An arginine sits on a helix near the end of A-type ATP synthase subunit E from Methanococcales, a positive charge beside a stretch of leucines, isoleucines and phenylalanines. That surface was the target for a nanobody, altered in trials that each began from the best design so far, the template. All structures and binding effects here were computed, not measured, and could be mistaken.

Target: MGVDKIKSKILDDAKAEANKIISEAEAEKAKILEKAKEEAEKRKAEILKKGEKEAEMTKSRIISEAKLEAKKKLLEAKEEIIEMAINKLKEELVKLPEQPEYKDKLIKLIKDGAISLGGGELIVRLNKRDMELIDDSTLWNLEKEVENATKKVTVLKKGEPVDIAGGCIIETADGLKSLDNSLEAIFNRNLNVIRARITEKLF

Starting nanobody: QVQLQESGGGLVQPGGSLRLSCAASGSISDIPMVGWYRQAPGKQREPVAISILGLISIYAEPVKGRFTISRDNAQNKVYLQMNSLKPEDTAVYYCWLAGPSPGSDSWGQGTQVTVSS

A model of the two together, with the target as the first chain:
């Protein structure tokens, strides 16, 4: 009677202690796993945040480089259009001697140049074609016009031919002053203003 | 600043002609670009004719063949000969001299041109 009751109690006490040890081990296991999970999530968040920051910096750099390249291409295109317009004006100027109004414009260039030099004894140099275009009677009429404008007795003489596309070169007889009213010289000395006004109108 | 005075505007019938004159108070010999602009009622001022270096003339498409710009450097004058005038040419016409830099242009006070039956 007493031996069987004592054996049963010993076995029940051993099972209860075993269950307690197992339960405590399972609780510690769960605690270790939960802590490892929290650390893993924290590291994941740090890696993602670092990656997002690096991606944003790369994106910003790529956009900035593309904007700079786009600006460079736009400026290159604007300069091409400006140079085309300038070259077209230059072509029109070179073709001017072929136009019916050229003789009258050449006469004005000679007159304006002679007045600018103050009249007196002047030498007018032209290309070979224009030497035939401007005869002595034309020069004589110009002398009168320059004399009226400057109040100085004026003599206009043809000098040696000069290699210009058109217009004239006017020199004082003493050789101390000259004015280059060739078409090339007129265009070149006004090029900066012409370029600025074309640029303003286009852009 | 060069002062500009326009003259020669007025009332004219369609098909008629007018000659505008612009007198400058100073030398225009060194001014590479001179011209005429116009402004119709309710519209923006627009270029009509531009003389470049006294050698090349550029015209707005509606006036090509009808208008002729000229300049007289000795007298400091700019002219606009307007032929075959149309009602759509009705505007205030302004004389213009290009300045050496943007914003330094010289403008006249304007002259009225009216083309009406």
């Amino acid at each position: 009677m007493g031996v069987d009751k004592i054996k049963s109690k010993i076995l029940d006490d051993a099972k209860a202690e075993a269950n307690k040890i197992i339960s405590e081990a399972e609780a510690e296991k769960a605690k270790i796993l939960e802590k490892a999970k929290e650390e893993a999530e924290k590291r994941k968040a740090e890696i993602l945040k670092k990656g997002e920051k690096e991606a944003e910096m790369t994106k910003s750099r790529i956009i900035s480089e593309a904007k700079l390249e786009a600006k460079k291409k736009l400026l290159e295109a604007k300069e091409e259009i400006i140079e085309m317009a300038i070259n077209k004006l230059k072509e029109e100027l070179v073709k001017l001697p072929e136009q019916p109004e050229y003789k009258d414009k050449l006469i004005k260039l000679i007159k304006d140049g002679a007045i600018s030099l103050g009249g007196g004894e002047l030498i007018v140099r032209l290309n070979k074609r224009d030497m035939e275009l401007i005869d002595d009677s034309t020069l004589w009429n110009l002398e009168k016009e320059v004399e009226n404008a400057t109040k100085k007795v004026t003599v206009l003489k043809k000098g040696e031919p000069v290699d210009i596309a058109g217009g004239c070169i006017i020199e004082t007889a003493d050789g101390l002053k000259s004015l280059d009213n060739s078409l090339e010289a007129i265009f070149n000395r006004n090029l900066n203003v012409i370029r600025a006004r074309i640029t303003e109108k286009l852009f | 600043q060069v002062q500009l005075q326009e003259s020669g505007g007025g009332l004219v019938q369609p098909g008629g002609s007018l000659r505008l004159s612009c007198a400058a108070s100073g030398s225009i010999s060194d001014i590479p670009m001179v011209g005429w602009y116009r402004q119709a009622p309710g519209k923006q001022r627009e270029p009509v004719a531009i003389s470049i270096l006294g050698l090349i003339s550029i015209y707005a498409e509606p006036v090509k063949g009808r208008f002729t710009i000229s300049r007289d450097n000795a007298q400091n004058k700019v002219y606009l000969q307007m032929n075959s005038l149309k009602p759509e040419d009705t505007a205030v016409y302004y004389c213009w001299l290009a300045g050496p830099s943007p914003g330094s242009d010289s403008w006249g006070q304007g002259t009225q041109v009216t083309v009406s039956s």

Numbering runs sequentially along each chain, not by an antibody scheme. The nanobody's CDR2 loop lay against hydrophobic helical surfaces, while CDR1 and CDR3 met the region around the target's arginine, Arg197.

## Trial 1: Gly54

The binder's glycine 54, in CDR2, made a backbone hydrogen bond to the target's Lys105. When it was changed to leucine, predicted binding was worse. That bond survived and polar contacts appeared elsewhere, but the binder's Ile56 lost the target's Leu93. The contacts give no clear explanation, though the loop may need glycine's flexibility.

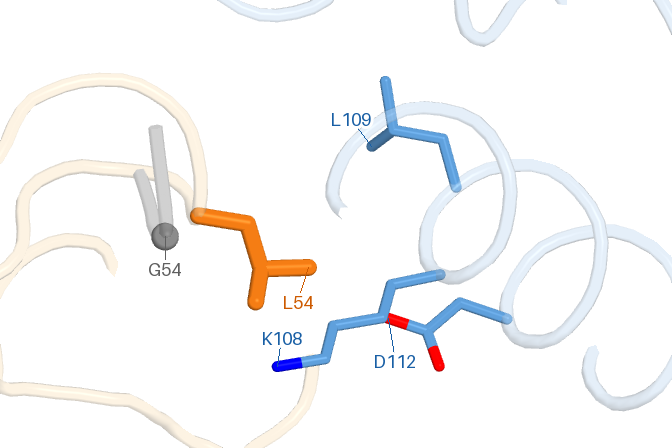
Glycine 54 to leucine near Lys108, Leu109 and Asp112, with the old side chain gray, the new one orange and target residues blue. These views use one predicted model apiece and draw its polar contacts as dashes; a bond that most other predictions lack is treated as absent in the text.

## Trial 2: Pro32

Proline 32, in CDR1, rested on the target's Asn190 and Val193. Introducing leucine lowered predicted binding, and the complex could not be modelled reliably. Proline restricts the backbone, so it may have held the loop in a useful shape.

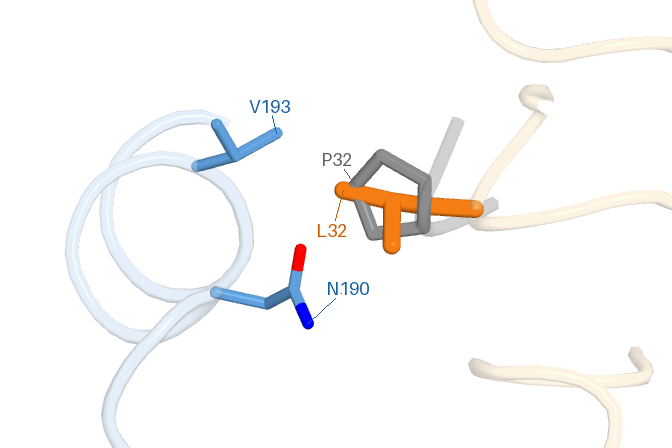
Proline 32 to leucine, beside the target's Asn190 and Val193.

## Trial 3: Leu53

CDR2's leucine 53 nestled against the target's Ile186, Phe187, Asn190 and Ile194. It was changed to lysine, and the modelled grip loosened greatly. No convincing pose emerged, probably because burying a charge in this mostly hydrophobic patch is costly.

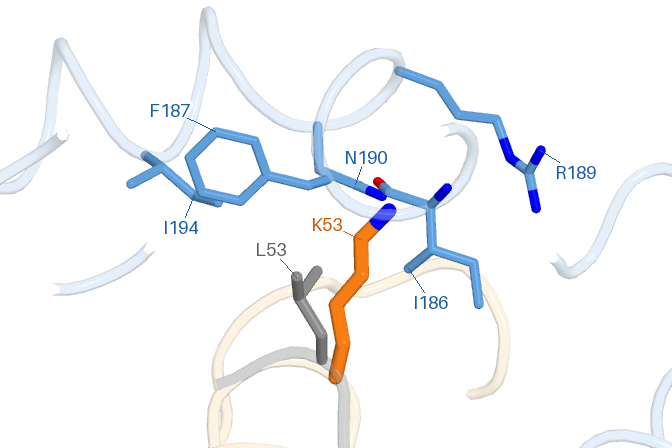
Leucine 53 to lysine, laid onto the template's pose near the target's Ile186, Phe187 and Ile194.

## Trial 4: Leu55

Leucine 55, also in CDR2, reached the target's Leu93, Leu96, Leu109, Leu183 and Ile186. Changing it to valine sharply reduced predicted affinity and left the pose uncertain. Valine is hydrophobic too, but shorter and branched near the backbone, so it probably could not fill the pocket.

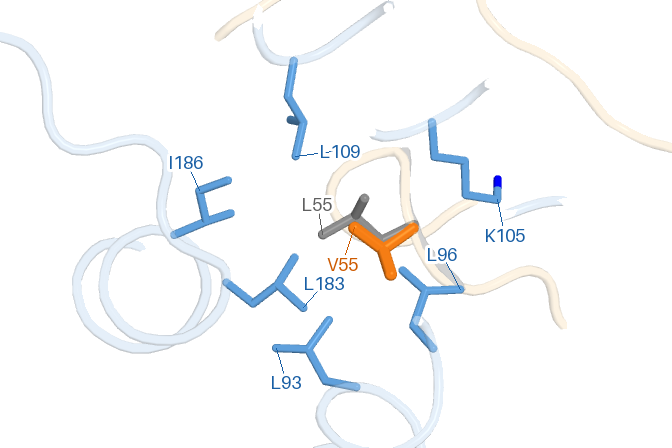
Leucine 55 to valine, overlaid on the template's pose among the target's Leu93, Leu96, Leu109 and Ile186.

## Trial 5: Asp30 and Ser101

Aspartate 30 to glycine in CDR1 came with serine 101 to arginine in CDR3. The old residues only grazed the target's Asn190 and Arg197, respectively. With both changes, the computed interaction was reinforced, and this became the template. Gly30 made no lasting contact, while Arg101 hydrogen-bonded to Arg197 through the backbone. That bond may have helped, but neither change can be credited alone.

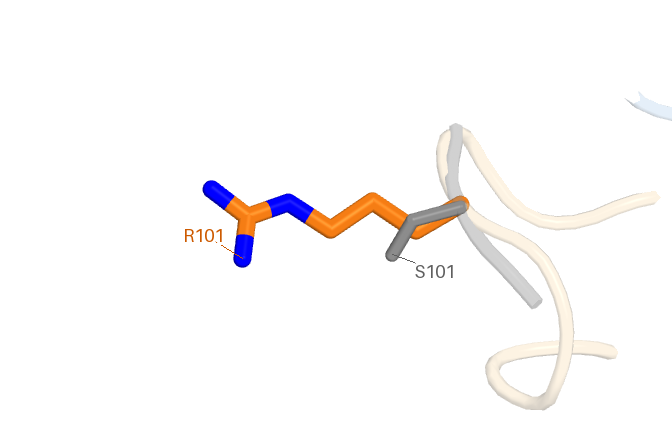
Serine 101 to arginine, with no target residue close enough to draw.

## Trial 6: Ile52

Isoleucine 52, in CDR2, touched the target's Leu89 and was changed to tyrosine. Next to the template, the variant was predicted to bind better, and it was carried forward.

Tyr52 kept Leu89 and reached Ile198 too, suggesting that the larger ring bridged the two hydrophobic spots. The binder's Ile56 and Ile58 picked up the target's Leu96 and Phe203, respectively, although Arg101's backbone bond and Asn73's packing on the target's Asp112 disappeared.

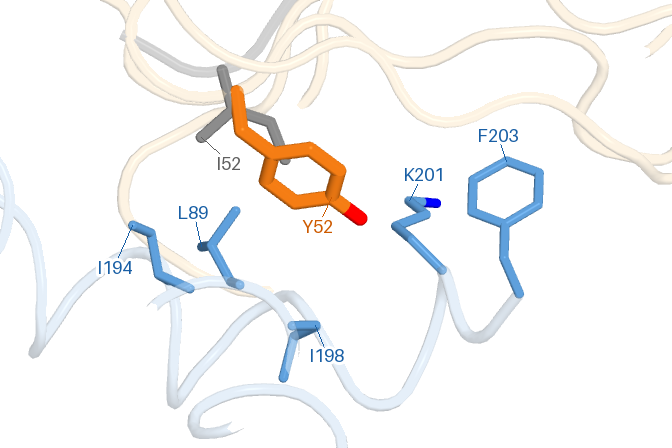
Isoleucine 52 to tyrosine, near the target's Leu89, Ile198 and Phe203.

## Trial 7: Tyr52 and Pro102

Tyrosine 52 to phenylalanine was paired with proline 102 to valine in CDR3. The tyrosine lay on the target's Leu89 and Ile198, and the proline brushed Arg197. With these changes, predicted binding was far worse, with no dependable pose. The missing hydroxyl, the loss of proline's rigidity, or both could be responsible.

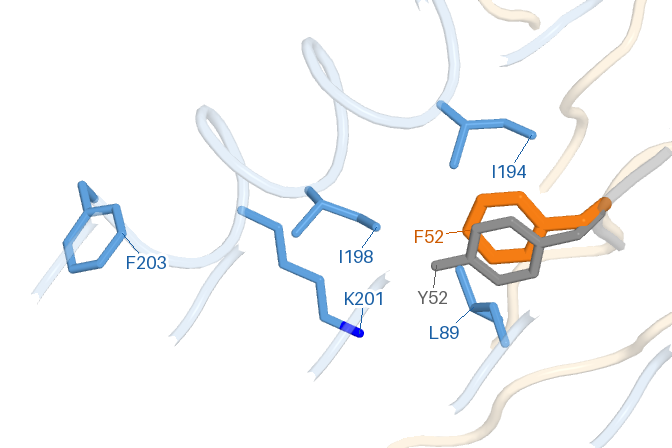
Tyrosine 52 to phenylalanine, near the target's Leu89, Ile198 and Phe203.

## Trial 8: Met33

CDR1's methionine 33 lay against the target's Ile194, Arg197 and Ile198. Introducing arginine lowered predicted binding drastically, and the model found no convincing fit. A positive charge probably suited neither the isoleucines nor the like-charged Arg197.

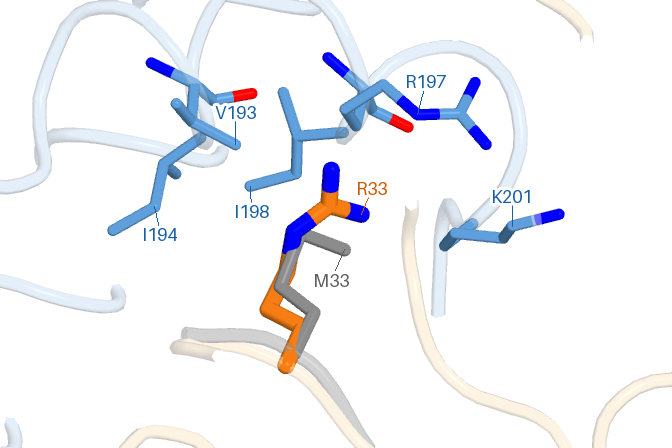
Methionine 33 to arginine, laid onto the template's pose beside the target's Ile194, Arg197 and Ile198.

## Trial 9: Pro100

Proline 100, in CDR3, skimmed the target's Val193 and Arg197. It was changed to methionine, and the modelled grip became much looser, leaving the pose unresolved. Such light contacts hardly explain this, so the proline may have served mainly to shape the loop.

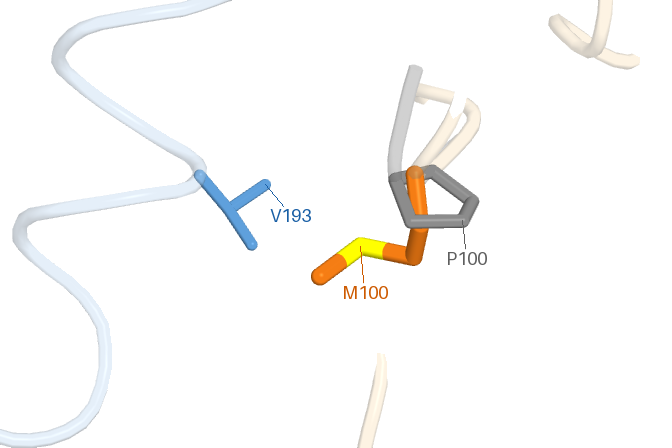
Proline 100 to methionine, overlaid on the template's pose near the target's Val193.

## Trial 10: Ala98

Alanine 98, in CDR3, had only a glancing contact with the target's Arg197. Changing it to glutamine cut predicted affinity steeply, and no reliable pose remained. There may have been too little room for a longer, polar side chain.

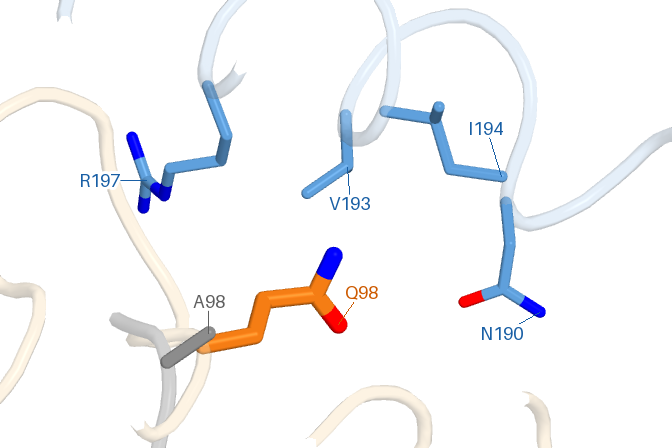
Alanine 98 to glutamine, near the target's Val193, Ile194 and Arg197.

## Trial 11: Ile58

CDR2's isoleucine 58 leaned on the target's Phe203. With histidine in its place, the computed interaction was reinforced, and the variant became the template.

His58 hydrogen-bonded to the target's Glu92 and packed against Glu92, Leu202 and Phe203, while the binder's Asn73 regained its packing on Asp112. A flat ring with polar nitrogens plausibly suits this meeting of acidic and hydrophobic surfaces.

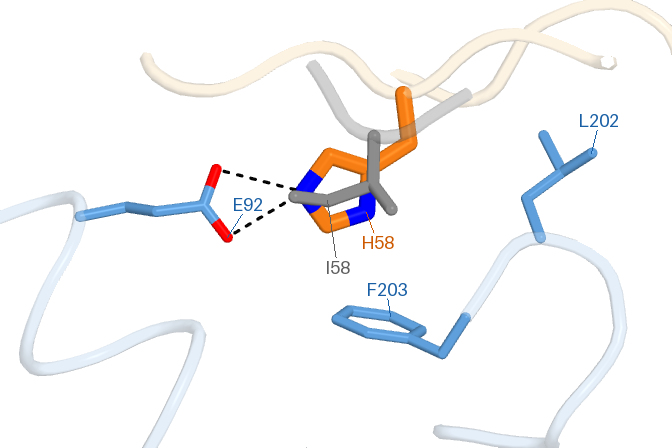
Isoleucine 58 to histidine, with the target's Glu92, Leu202 and Phe203.

## Trial 12: His58

Histidine 58, touching the target's Glu92, Leu202 and Phe203, was changed to leucine. Compared with the template, this variant was predicted to bind worse. Leu58 held no steady contact, Tyr52 lost the target's Ile198 and Phe203, and Asn73 lost its packing on Asp112. Like isoleucine, leucine lacks both a ring and a hydrogen-bonding side chain, which probably explains why both trailed histidine.

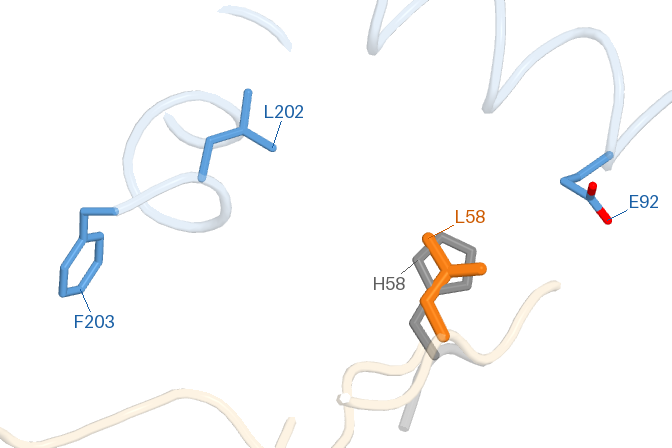
Histidine 58 to leucine, with the target's Glu92, Leu202 and Phe203.

## Trial 13: Asp105

CDR3's aspartate 105 formed a salt bridge with the target's Arg197. When it was changed to serine, predicted binding was worse. Ser105 merely brushed Arg197 and Glu200, and the binder's Pro47 and Ile50 left Leu202 while Tyr52 left Phe203. New backbone bonds from Gly54 and Arg101 apparently could not make up for the lost charge pair and packing.

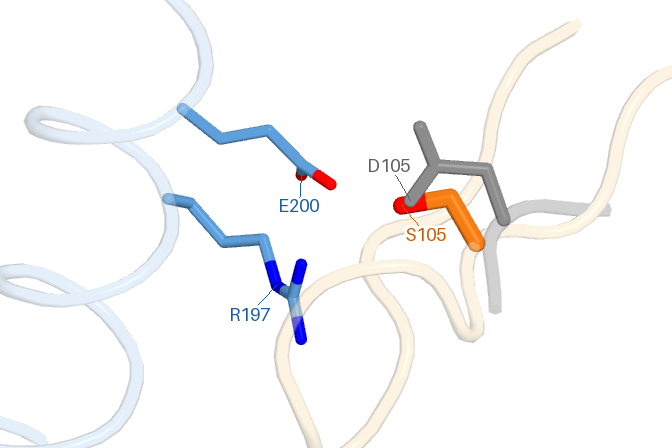
Aspartate 105 to serine, beside the target's Arg197 and Glu200.

## Trial 14: Pro32 and Pro100

Proline 32 to tyrosine came with proline 100 to leucine. The first proline sat on the target's Asn190 and Val193, and the second grazed Val193, Ala196 and Arg197. Introducing both changes lowered predicted binding greatly, with no trustworthy pose. Their effects cannot be separated, but the result fits the idea that these prolines shaped their loops.

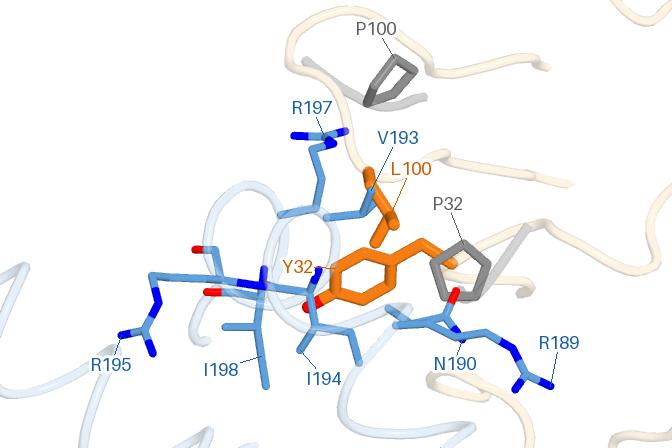
Proline 32 to tyrosine and proline 100 to leucine, laid onto the template's pose near the target's Asn190, Val193 and Arg197.

## Trial 15: Trp96

Tryptophan 96, at the base of CDR3, lightly touched the target's Arg197. It was changed to glutamate, and the modelled grip loosened. Glu96 formed a salt bridge with the target's Lys201 and Ala98 settled against Arg197, but Pro47 and Ile50 lost Leu202, and Tyr52 lost Ile198. The tryptophan may have supported packing worth more than the new charge pair.

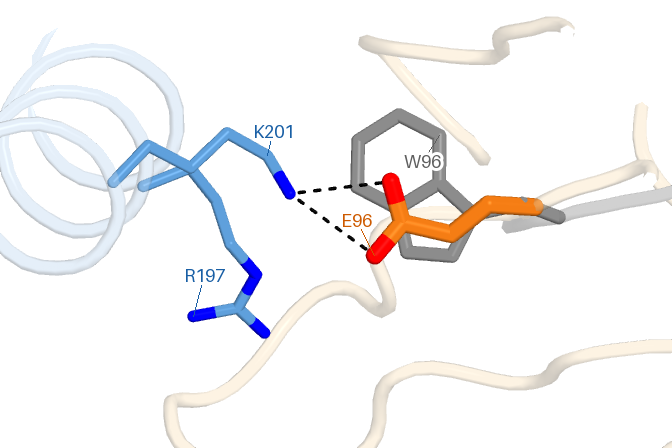
Tryptophan 96 to glutamate, near the target's Arg197 and Lys201.

## Trial 16: Pro32 and Tyr52

Proline 32, on the target's Asn190 and Val193, was changed to isoleucine, and tyrosine 52, on Leu89, Ile198 and Phe203, to methionine. The pair strongly reduced predicted affinity.

Ile32 kept the proline's contacts, but Met52 retained only Leu89, and the pose shifted. CDR3 gained contacts with the target's Arg197 and Glu200, while Pro47 and Ile50 lost Leu202 and Leu53 lost Phe187. The lost hydrophobic packing is a likely cause, though either change could have triggered it.

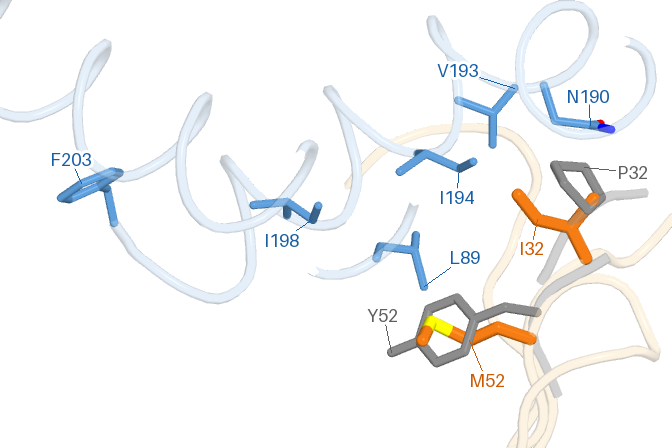
Proline 32 to isoleucine and tyrosine 52 to methionine, near the target's Leu89, Asn190, Val193 and Ile198.

## Trial 17: Gly30

Glycine 30, in CDR1, just brushed the target's Asn190. With serine there, the computed interaction was essentially undisturbed, and the template kept its glycine. Ser30 made the same faint contact, though Tyr52 lost the target's Phe203. This peripheral position seemed to accept either small residue.

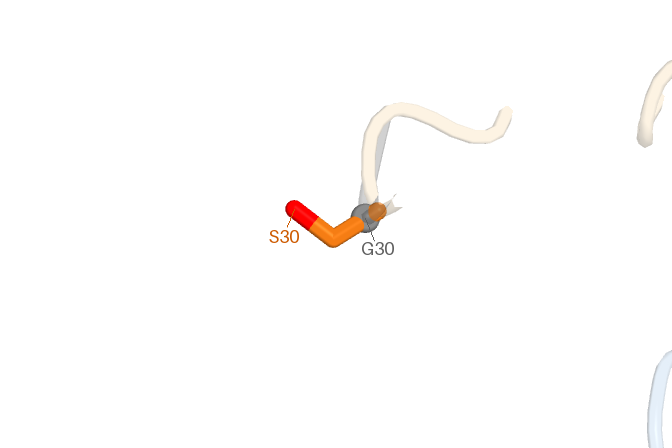
Glycine 30 to serine, with no target residue near enough to show.

## Trial 18: Ile50 and Tyr52

In CDR2, isoleucine 50 to proline was combined with tyrosine 52 to arginine. The isoleucine touched the target's Leu202, and the tyrosine Leu89, Ile198 and Phe203. Next to the template, the variant was predicted to bind far worse, and its placement was uncertain. Proline could have distorted the strand, arginine could have brought charge onto a hydrophobic patch, or both.

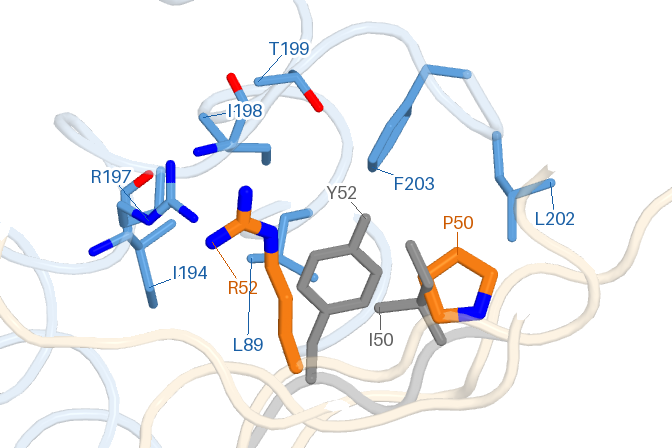
Isoleucine 50 to proline and tyrosine 52 to arginine, overlaid on the template's pose near the target's Leu89, Ile198, Leu202 and Phe203.

## What the target wants

The best design came from trial 11 and carried aspartate 30 to glycine, isoleucine 52 to tyrosine, isoleucine 58 to histidine and serine 101 to arginine. It was predicted to bind far better than the start, with a confidently modelled interface.

Final nanobody: QVQLQESGGGLVQPGGSLRLSCAASGSISGIPMVGWYRQAPGKQREPVAISYLGLISHYAEPVKGRFTISRDNAQNKVYLQMNSLKPEDTAVYYCWLAGPRPGSDSWGQGTQVTVSS

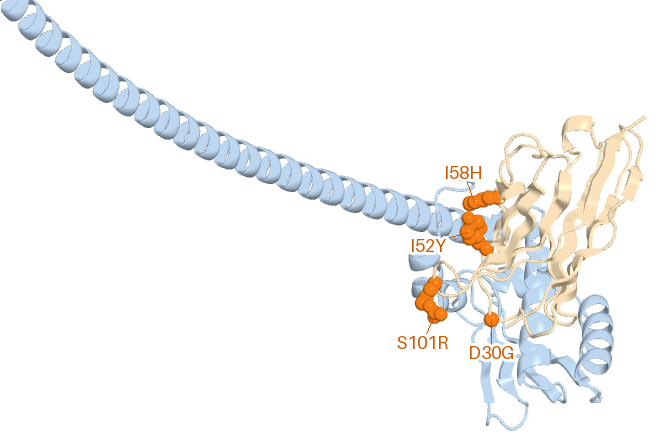
The whole final complex, with the target pale blue, the binder pale orange and side chains that differ from the start as orange spheres.

The predictions favor an interface carried by CDR2: leucine at 53 against the target's Ile186, Phe187 and Ile194, and leucine at 55 reaching Leu93, Leu96 and Leu109. They favor tyrosine at 52 across Leu89, Ile198 and Phe203, and histidine at 58, where a polar ring can meet both Glu92 and the hydrophobic Leu202 and Phe203.

Around the target's Arg197, they favor a negative charge at binder position 105, an uncharged methionine at 33, a small alanine at 98 and tryptophan at 96, with prolines kept at 32 and 100. Glycine was also preferred to leucine at 54. The predictions argue against putting positive charges into the hydrophobic contacts, shortening Leu55, or gaining a salt bridge at the expense of packing.